Antibody mutations against a TonB C-terminal domain-containing protein

The target is a TonB C-terminal domain-containing protein from Flavobacteriaceae, possibly just one domain of it.

Target sequence: MLRRTLSFLFFILLCTSCEYFWSSSSTSKSNLEVANTIIDFTKVDTYPVFSDCENYAESDNQKDCFYKMLPQKLGESLSKEDIKVKKVVNDVAWIDILIDNTGRTSLVDIISTTEIDEQIPDFRKIIEQSINRLPTMFPAKKQGILVRSQYRMAIEVKTI

Starting antibody Fv: VH: QVQLQQSGAELMKPGASVKISCKATGYDFIYGHMEWVKQRPGHGLEWIGEIGLYRLKPHYNEKFKGKATFTADKSSNTAYMQLSSLTSEDSAVYYCARIALRGGRSIYYWGQGTSVTVSS VL: DIKMTQSPSSMYASLGERVTITCKASQDISNYLNWFQQKPGKSPKTLIYRASKLADGVPSRFSGSGSGQDYSLTISSLEYEDMGIYYCLQMYRGPRTFGSGTKLEIK

In silico complex, binder last:
């Protein structure tokens, strides 16, 4: 009788510790998704060319291929990140990116929200790294000159 | 040029509510959020919270939940903060502020401030 | 909440003097720190963003430095127009938090 009660009390204490452990390790996965909205600040004559768009480089479809591939390539790069959150997140961050006159992409800056920053403490670093992983493109042209171009994009943060 | 124009000073009685406006120009309204800040003499600057302007989703500092309510109107490029159940501790200058992303810069721009005085 | 410890709370300095104001964060904020100047009767104005980057129209005598938890604003040669209150703000996590301010007066 007494030993069974002590074993039951000891098991209850272990269950309390498991509950605490489950609470402290309980996280949800979040996706970073690139919205289709792209704001073009530079208005170049020829947009940057991904290798996937080489067949359109000299055609009227060149811009459309770039606008389709940029969110896709960034989304693929972001999907390599394993993002875990403790509370449900459903919010939007804005990024400005630069594609330089050598075709390399960098993060200019980002506006996030306090909810995103709180739930994903390395959010800004994750975005920067994901942008730096983008493939080198043939750069934009304006009046026959290779130029830098700048774009604004939305990053949706949503808990799965 | 980015500008934030706030509504004028308010003299209020305890227990009342006040709504402060902040009209934004010179930067597309929906890109980012609008933030609200309280300044009392001797208390410095306190962040009240923000409202994301794309989805109109507010986030509050826990200290101000139930005190402040954020809304915005995309068609007029105007954000609002309502303060409820006013007490003398709500007497302060209130600022709206926002970050504008432009040309590789993330600069905070501030409204001129709205003085709220709660008389006993 | 990330606590910002700003010092000094006030200071007097002479024209042409080098002035340094510091902010210490209670945790690493990865250079997500702004510096603001507030002149008497005016709203705050951005001096420095991202810890070290100079805002448009701000004189080059202003500079920001630091990393991790420790950040500084420096005025290389104080001018009369630099009187006012200086604030830091961390933007790494919510809630956003300000330093307590540094009142700068000229002797």

The site spans strands bearing V92, W94, D109, I111 and R152, loops bearing I39 and T113, and helical residues including T114 and D117. Antibody residues are prefixed H: (heavy) or L: (light) and numbered sequentially along each chain; unprefixed residues are the target's. Every structure and binding outcome here is computed, not measured. Each trial is compared with the parent, the best design so far.

1. Q: L:G94, in CDR-L3, grazes T114 and E118. Would you keep the L:G94A variant or drop it?
A: Drop it; predicted binding suffers. No reliable pose emerges. The loop may need glycine's flexibility or small size.

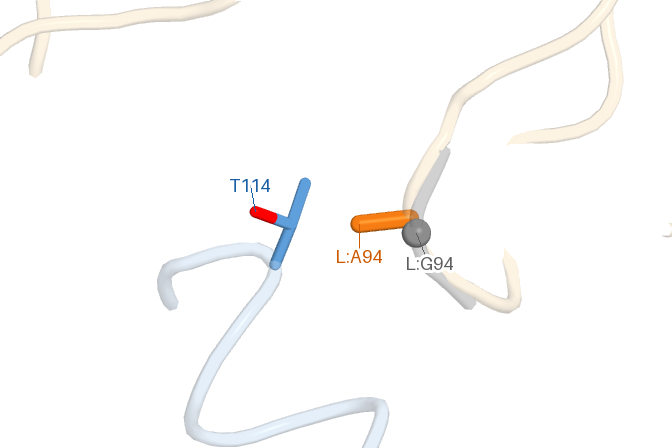
L:G94A is shown near T114, with the old side chain gray, the new one orange and target residues blue. These views use one predicted model apiece and draw its polar contacts as dashes; the text counts only contacts that most of the models share.

2. Q: H:Y31, in CDR-H1, rests against I39, W94 and R152, while H:S106, in CDR-H3, hydrogen-bonds to D109. Is this binder improved by H:Y31N + H:S106L?
A: It appears not; modelled binding worsens, and the antibody cannot be placed with confidence. Asparagine is shorter than tyrosine and leucine lacks serine's hydroxyl, so either could be responsible.

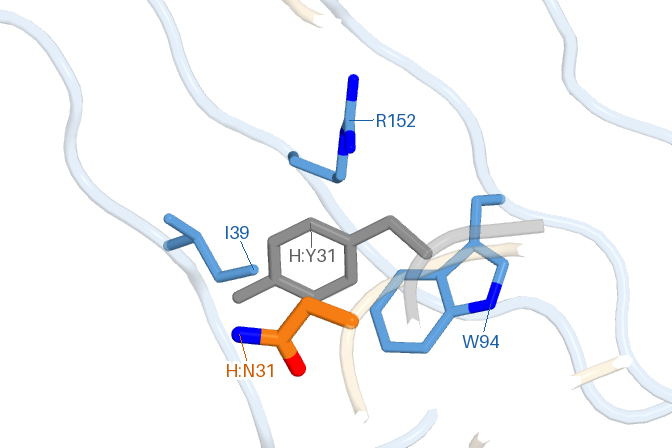
H:Y31N is shown with I39, W94 and R152.

3. Q: H:Y31 lies against I39, W94 and R152, and L:Y92, in CDR-L3, brushes D117, P121 and D122. What is the expected effect of H:Y31L + L:Y92K?
A: It is expected to diminish binding. The pose is uncertain, and the two mutations' effects cannot be separated.

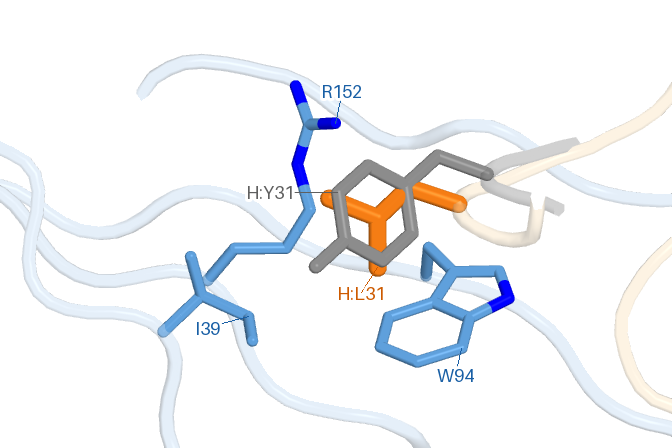
H:Y31L is shown with I39, W94 and R152.

4. Q: H:L101, in CDR-H3, contacts D96, D109 and I111, and its backbone hydrogen-bonds to R152. Would you keep H:L101R or drop it?
A: Drop it; predicted binding weakens. No dependable pose forms. Despite the nearby aspartates, a long, positive side chain may fit poorly beside R152.

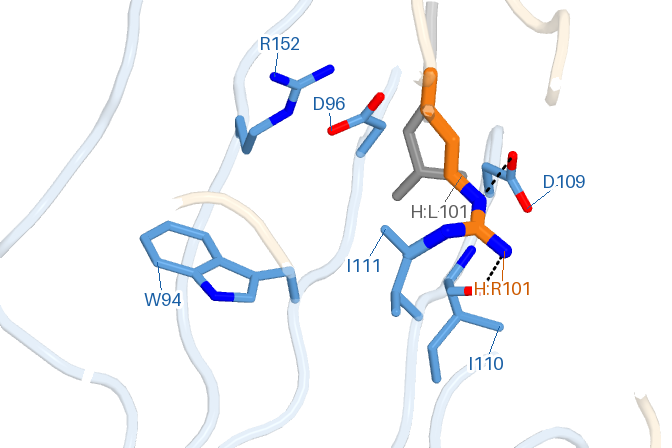
H:L101R is shown with W94, D96, D109, I111 and R152.

5. Q: H:Y31 still meets I39, W94 and R152. Is the binder improved by H:Y31Q?
A: It appears so; computed binding improves, and this becomes the parent. Glutamine preserves those contacts and adds a hydrogen bond to R152. It probably combines reach that asparagine lacks with a polar tip that leucine lacks.

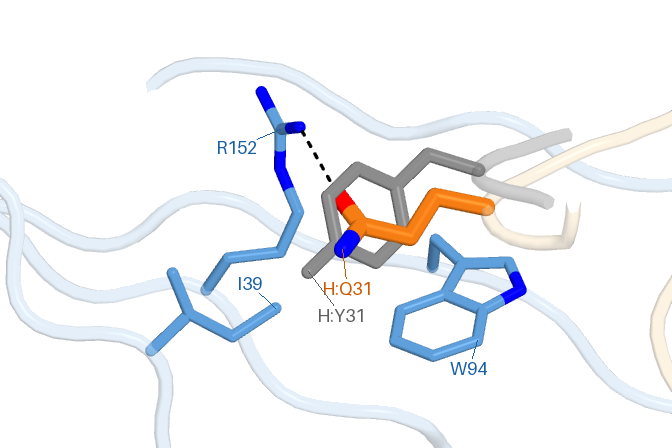
H:Y31Q is shown with I39, W94 and R152.

6. Q: L:Y92 only skims D117. What should L:Y92E do to binding?
A: It is expected to have essentially no effect, so the parent stays. Glutamate grazes D117 and P121, and L:R96 gains a salt bridge to D117. Position L:92 seems too peripheral for this swap to matter.

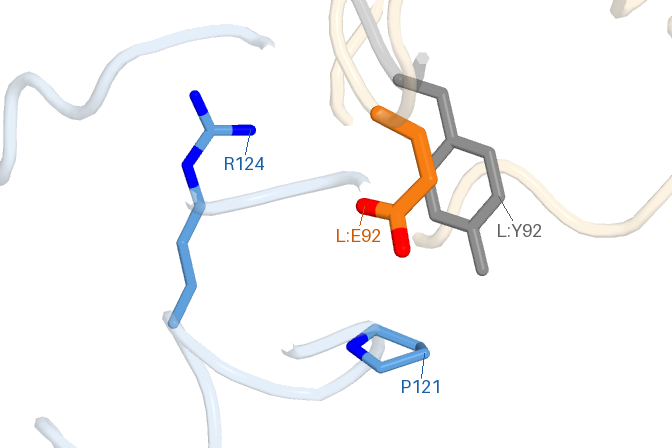
L:Y92E is shown with P121 and R124.

7. Q: In CDR-H3, H:I99 leans on I111 and H:S106 hydrogen-bonds to D109. Would you keep H:I99V + H:S106D or drop it?
A: Drop it; predicted binding suffers. Valine still reaches I111, but aspartate replaces the hydrogen bond with a negative charge close to D109. Repulsion is the likelier cause, though neither mutation is tested alone.

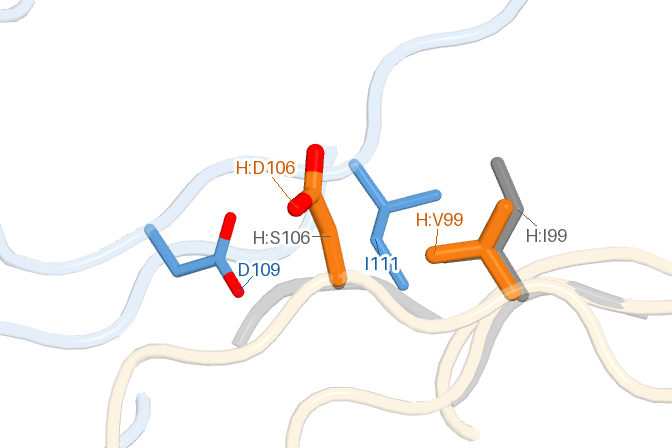
H:S106D and H:I99V are shown with D109 and I111.

8. Q: H:H33, in CDR-H1, hydrogen-bonds to the S112 backbone. H:L101 contacts D96, D109, I110, I111 and R152, and L:R96, in CDR-L3, lies against T114. Is the binder improved by H:H33L + H:L101F + L:R96Y?
A: It appears so; modelled binding strengthens, and all three carry forward. Leucine trades the hydrogen bond for contact with T113, phenylalanine extends to W94 and I95, and tyrosine stays against T114. The H:R102 and H:G103 backbones gain hydrogen bonds to D109. Closer packing may help, but no single mutation can be credited.

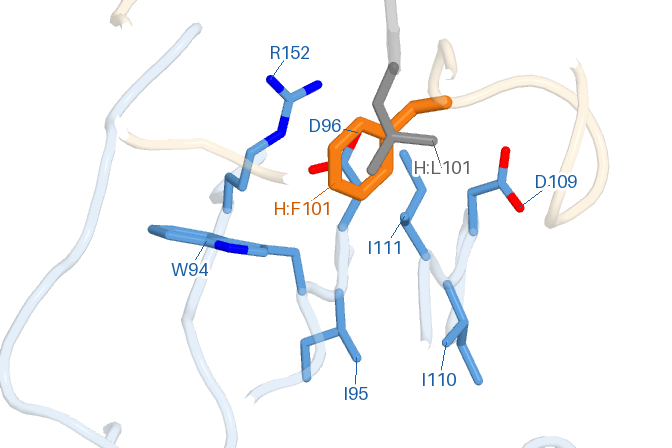
H:L101F is shown with W94, I95, D96, D109, I111 and R152.

9. Q: H:G103, in CDR-H3, hydrogen-bonds to D109 through its backbone. What is the expected effect of H:G103T?
A: Binding is expected to stay about level, and the parent stands. Threonine keeps that bond, which may explain why the added side chain matters little.

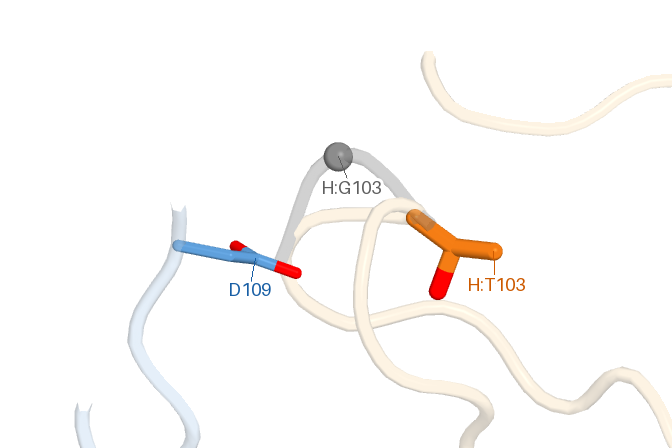
H:G103T is shown with D109.

10. Q: H:F101 spreads over W94, I95, D96, D109, I111 and R152, and the H:G103 backbone bonds to D109. Would you keep H:F101Y + H:G103F or drop it?
A: Drop it; predicted binding falls sharply. The pose shifts, tyrosine leaves W94 and I95 and meets F41, and the new phenylalanine merely grazes Q150. Backbone bonds from H:102, H:103 and H:104 to D109 vanish. The combined bulk probably dislodges the loop.

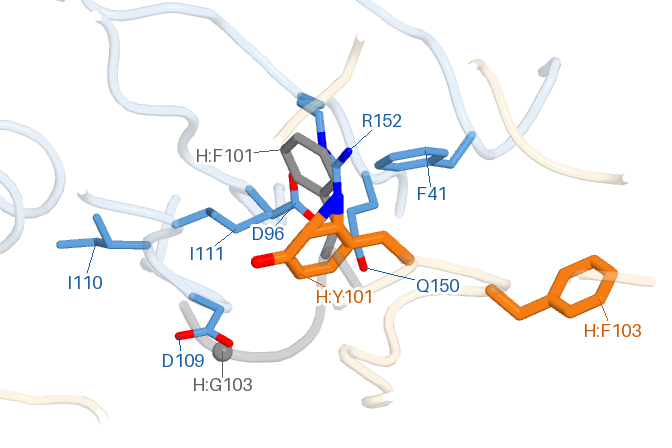
H:F101Y and H:G103F are shown with F41, D96, D109, I111, Q150 and R152.

11. Q: H:Y54, in CDR-H2, covers V92 and W94 and hydrogen-bonds to T37. The H:G104 backbone bonds to D109, and L:Y96 contacts T114. Is the binder improved by H:Y54L + H:G104Q + L:Y96F?
A: It appears not; computed binding hardly changes, so the parent stays. The T37 bond goes, as does one from H:E50 to T114, but the mutated residues keep their other contacts. Packing may matter more than hydroxyls at H:54 and L:96.

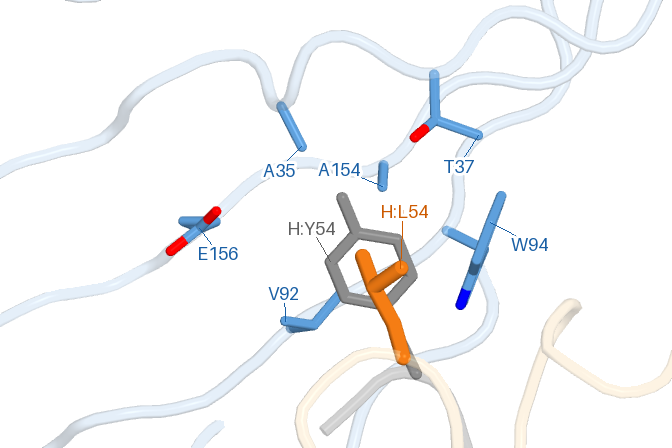
H:Y54L is shown with T37, V92 and W94.

12. Q: H:R55, in CDR-H2, touches V92 and forms a salt bridge with E156, while the H:R102 backbone bonds to D109. What is the expected effect of H:R55N + H:R102K?
A: It is expected to enhance binding, and both join the parent. Asparagine keeps the V92 contact but loses the salt bridge, and lysine keeps the backbone bond. These contacts do not explain the gain.

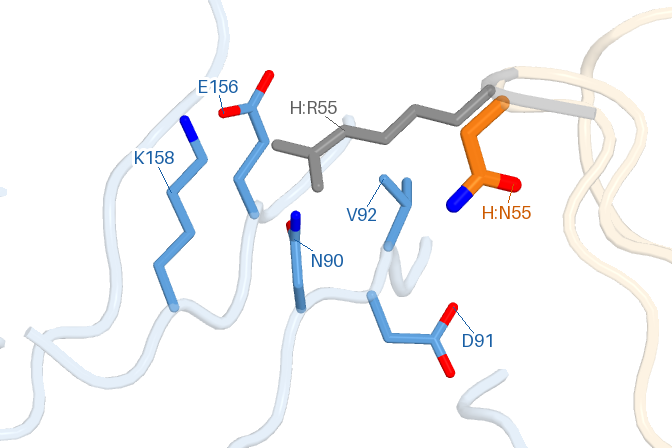
H:R55N is shown with N90, V92 and E156.

13. Q: H:Q31 contacts I39 and W94 and hydrogen-bonds to R152, H:Y54 covers V92 and W94, and L:G94 brushes T114. Would you keep H:Q31E + H:Y54A + L:G94L or drop it?
A: Drop it; predicted binding is far worse, with no trustworthy pose. Alanine likely gives up hydrophobic packing, and leucine occupies a position where even alanine fares poorly. Glutamate could pair with R152, but its own effect is unknown.

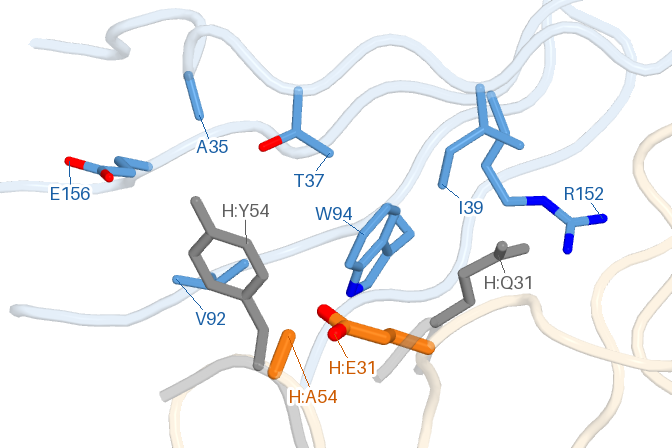
H:Q31E and H:Y54A are shown with I39, V92, W94 and R152.

14. Q: H:I30, in CDR-H1, grazes W94, H:F101 spans the patch from W94 to R152, and the H:K102 backbone bonds to D109. Is the binder improved by H:I30V + H:F101L + H:K102R?
A: It appears not; modelled binding worsens. Valine still grazes W94. Leucine regains the backbone bond to R152 but loses W94, I95 and D109, and arginine makes no lasting contact. A looser hold on D109 may contribute.

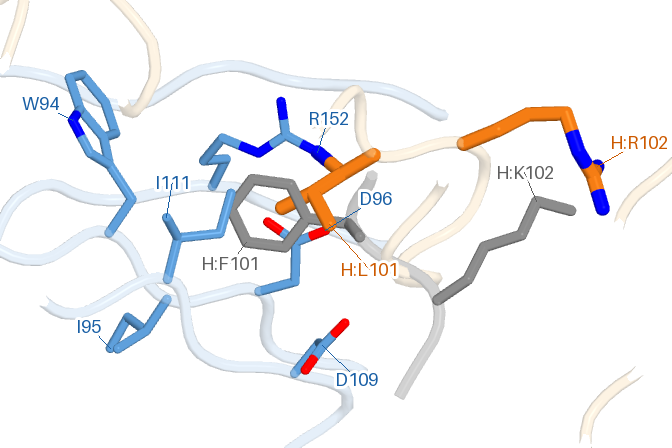
H:F101L and H:K102R are shown with W94, I95, D96, D109, I111 and R152.

15. Q: H:F101 lies against W94, I95, D96, D109, I111 and R152. What should H:F101S do to binding?
A: It is expected to enhance binding, and it is kept. Serine hydrogen-bonds to D109, touches I111 and restores the backbone bond to R152. H:S106 also regains its bond to D109, while the H:K102 and H:G103 backbones lose theirs. A small hydroxyl-bearing residue apparently suits this polar spot better than a broad ring.

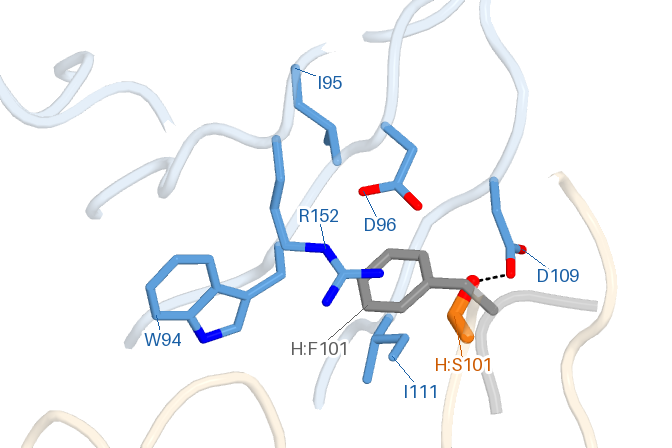
H:F101S is shown with W94, I95, D96, D109, I111 and R152.

The best design overall comes from trial 15 and is predicted to bind far better than the start, with a confidently modelled interface. It carries H:Y31Q + H:H33L + H:R55N + H:L101S + H:R102K + L:R96Y.

Final sequence: VH: QVQLQQSGAELMKPGASVKISCKATGYDFIQGLMEWVKQRPGHGLEWIGEIGLYNLKPHYNEKFKGKATFTADKSSNTAYMQLSSLTSEDSAVYYCARIASKGGRSIYYWGQGTSVTVSS VL: DIKMTQSPSSMYASLGERVTITCKASQDISNYLNWFQQKPGKSPKTLIYRASKLADGVPSRFSGSGSGQDYSLTISSLEYEDMGIYYCLQMYRGPYTFGSGTKLEIK

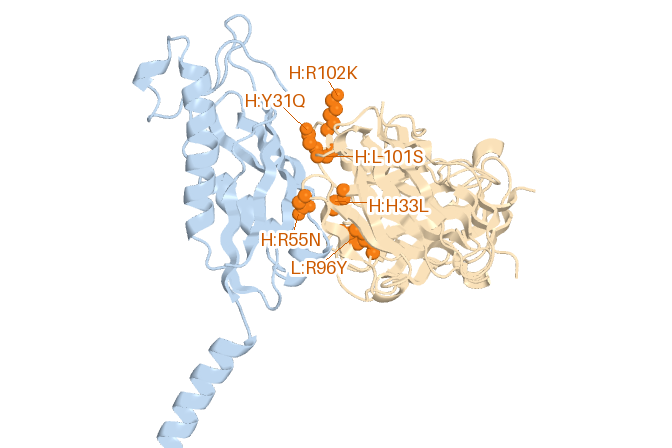
The final complex is shown with the target pale blue, the binder pale orange and side chains that differ from the start as orange spheres.

The predictions favor hydrogen-bond partners for R152 and D109: glutamine at H:31 and serines at H:101 and H:106. They also favor hydrophobic cover for V92 and W94 from tyrosine or leucine at H:54, an aliphatic residue at H:99 against I111, and, on evidence from combined mutations, leucine at H:33 by T113 and an aromatic ring at L:96 by T114. Left unchanged throughout, H:Y27, H:E50, H:K57 and H:H59 supply hydrogen bonds to R152, T114, N90 and D91, respectively. The E156 salt bridge appears dispensable.

The predictions argue against enlarging L:G94 or placing arginine at H:101. Less certainly, because these come in combinations, they disfavor an acid at H:106 beside D109, alanine at H:54, and bulky rings at both H:101 and H:103.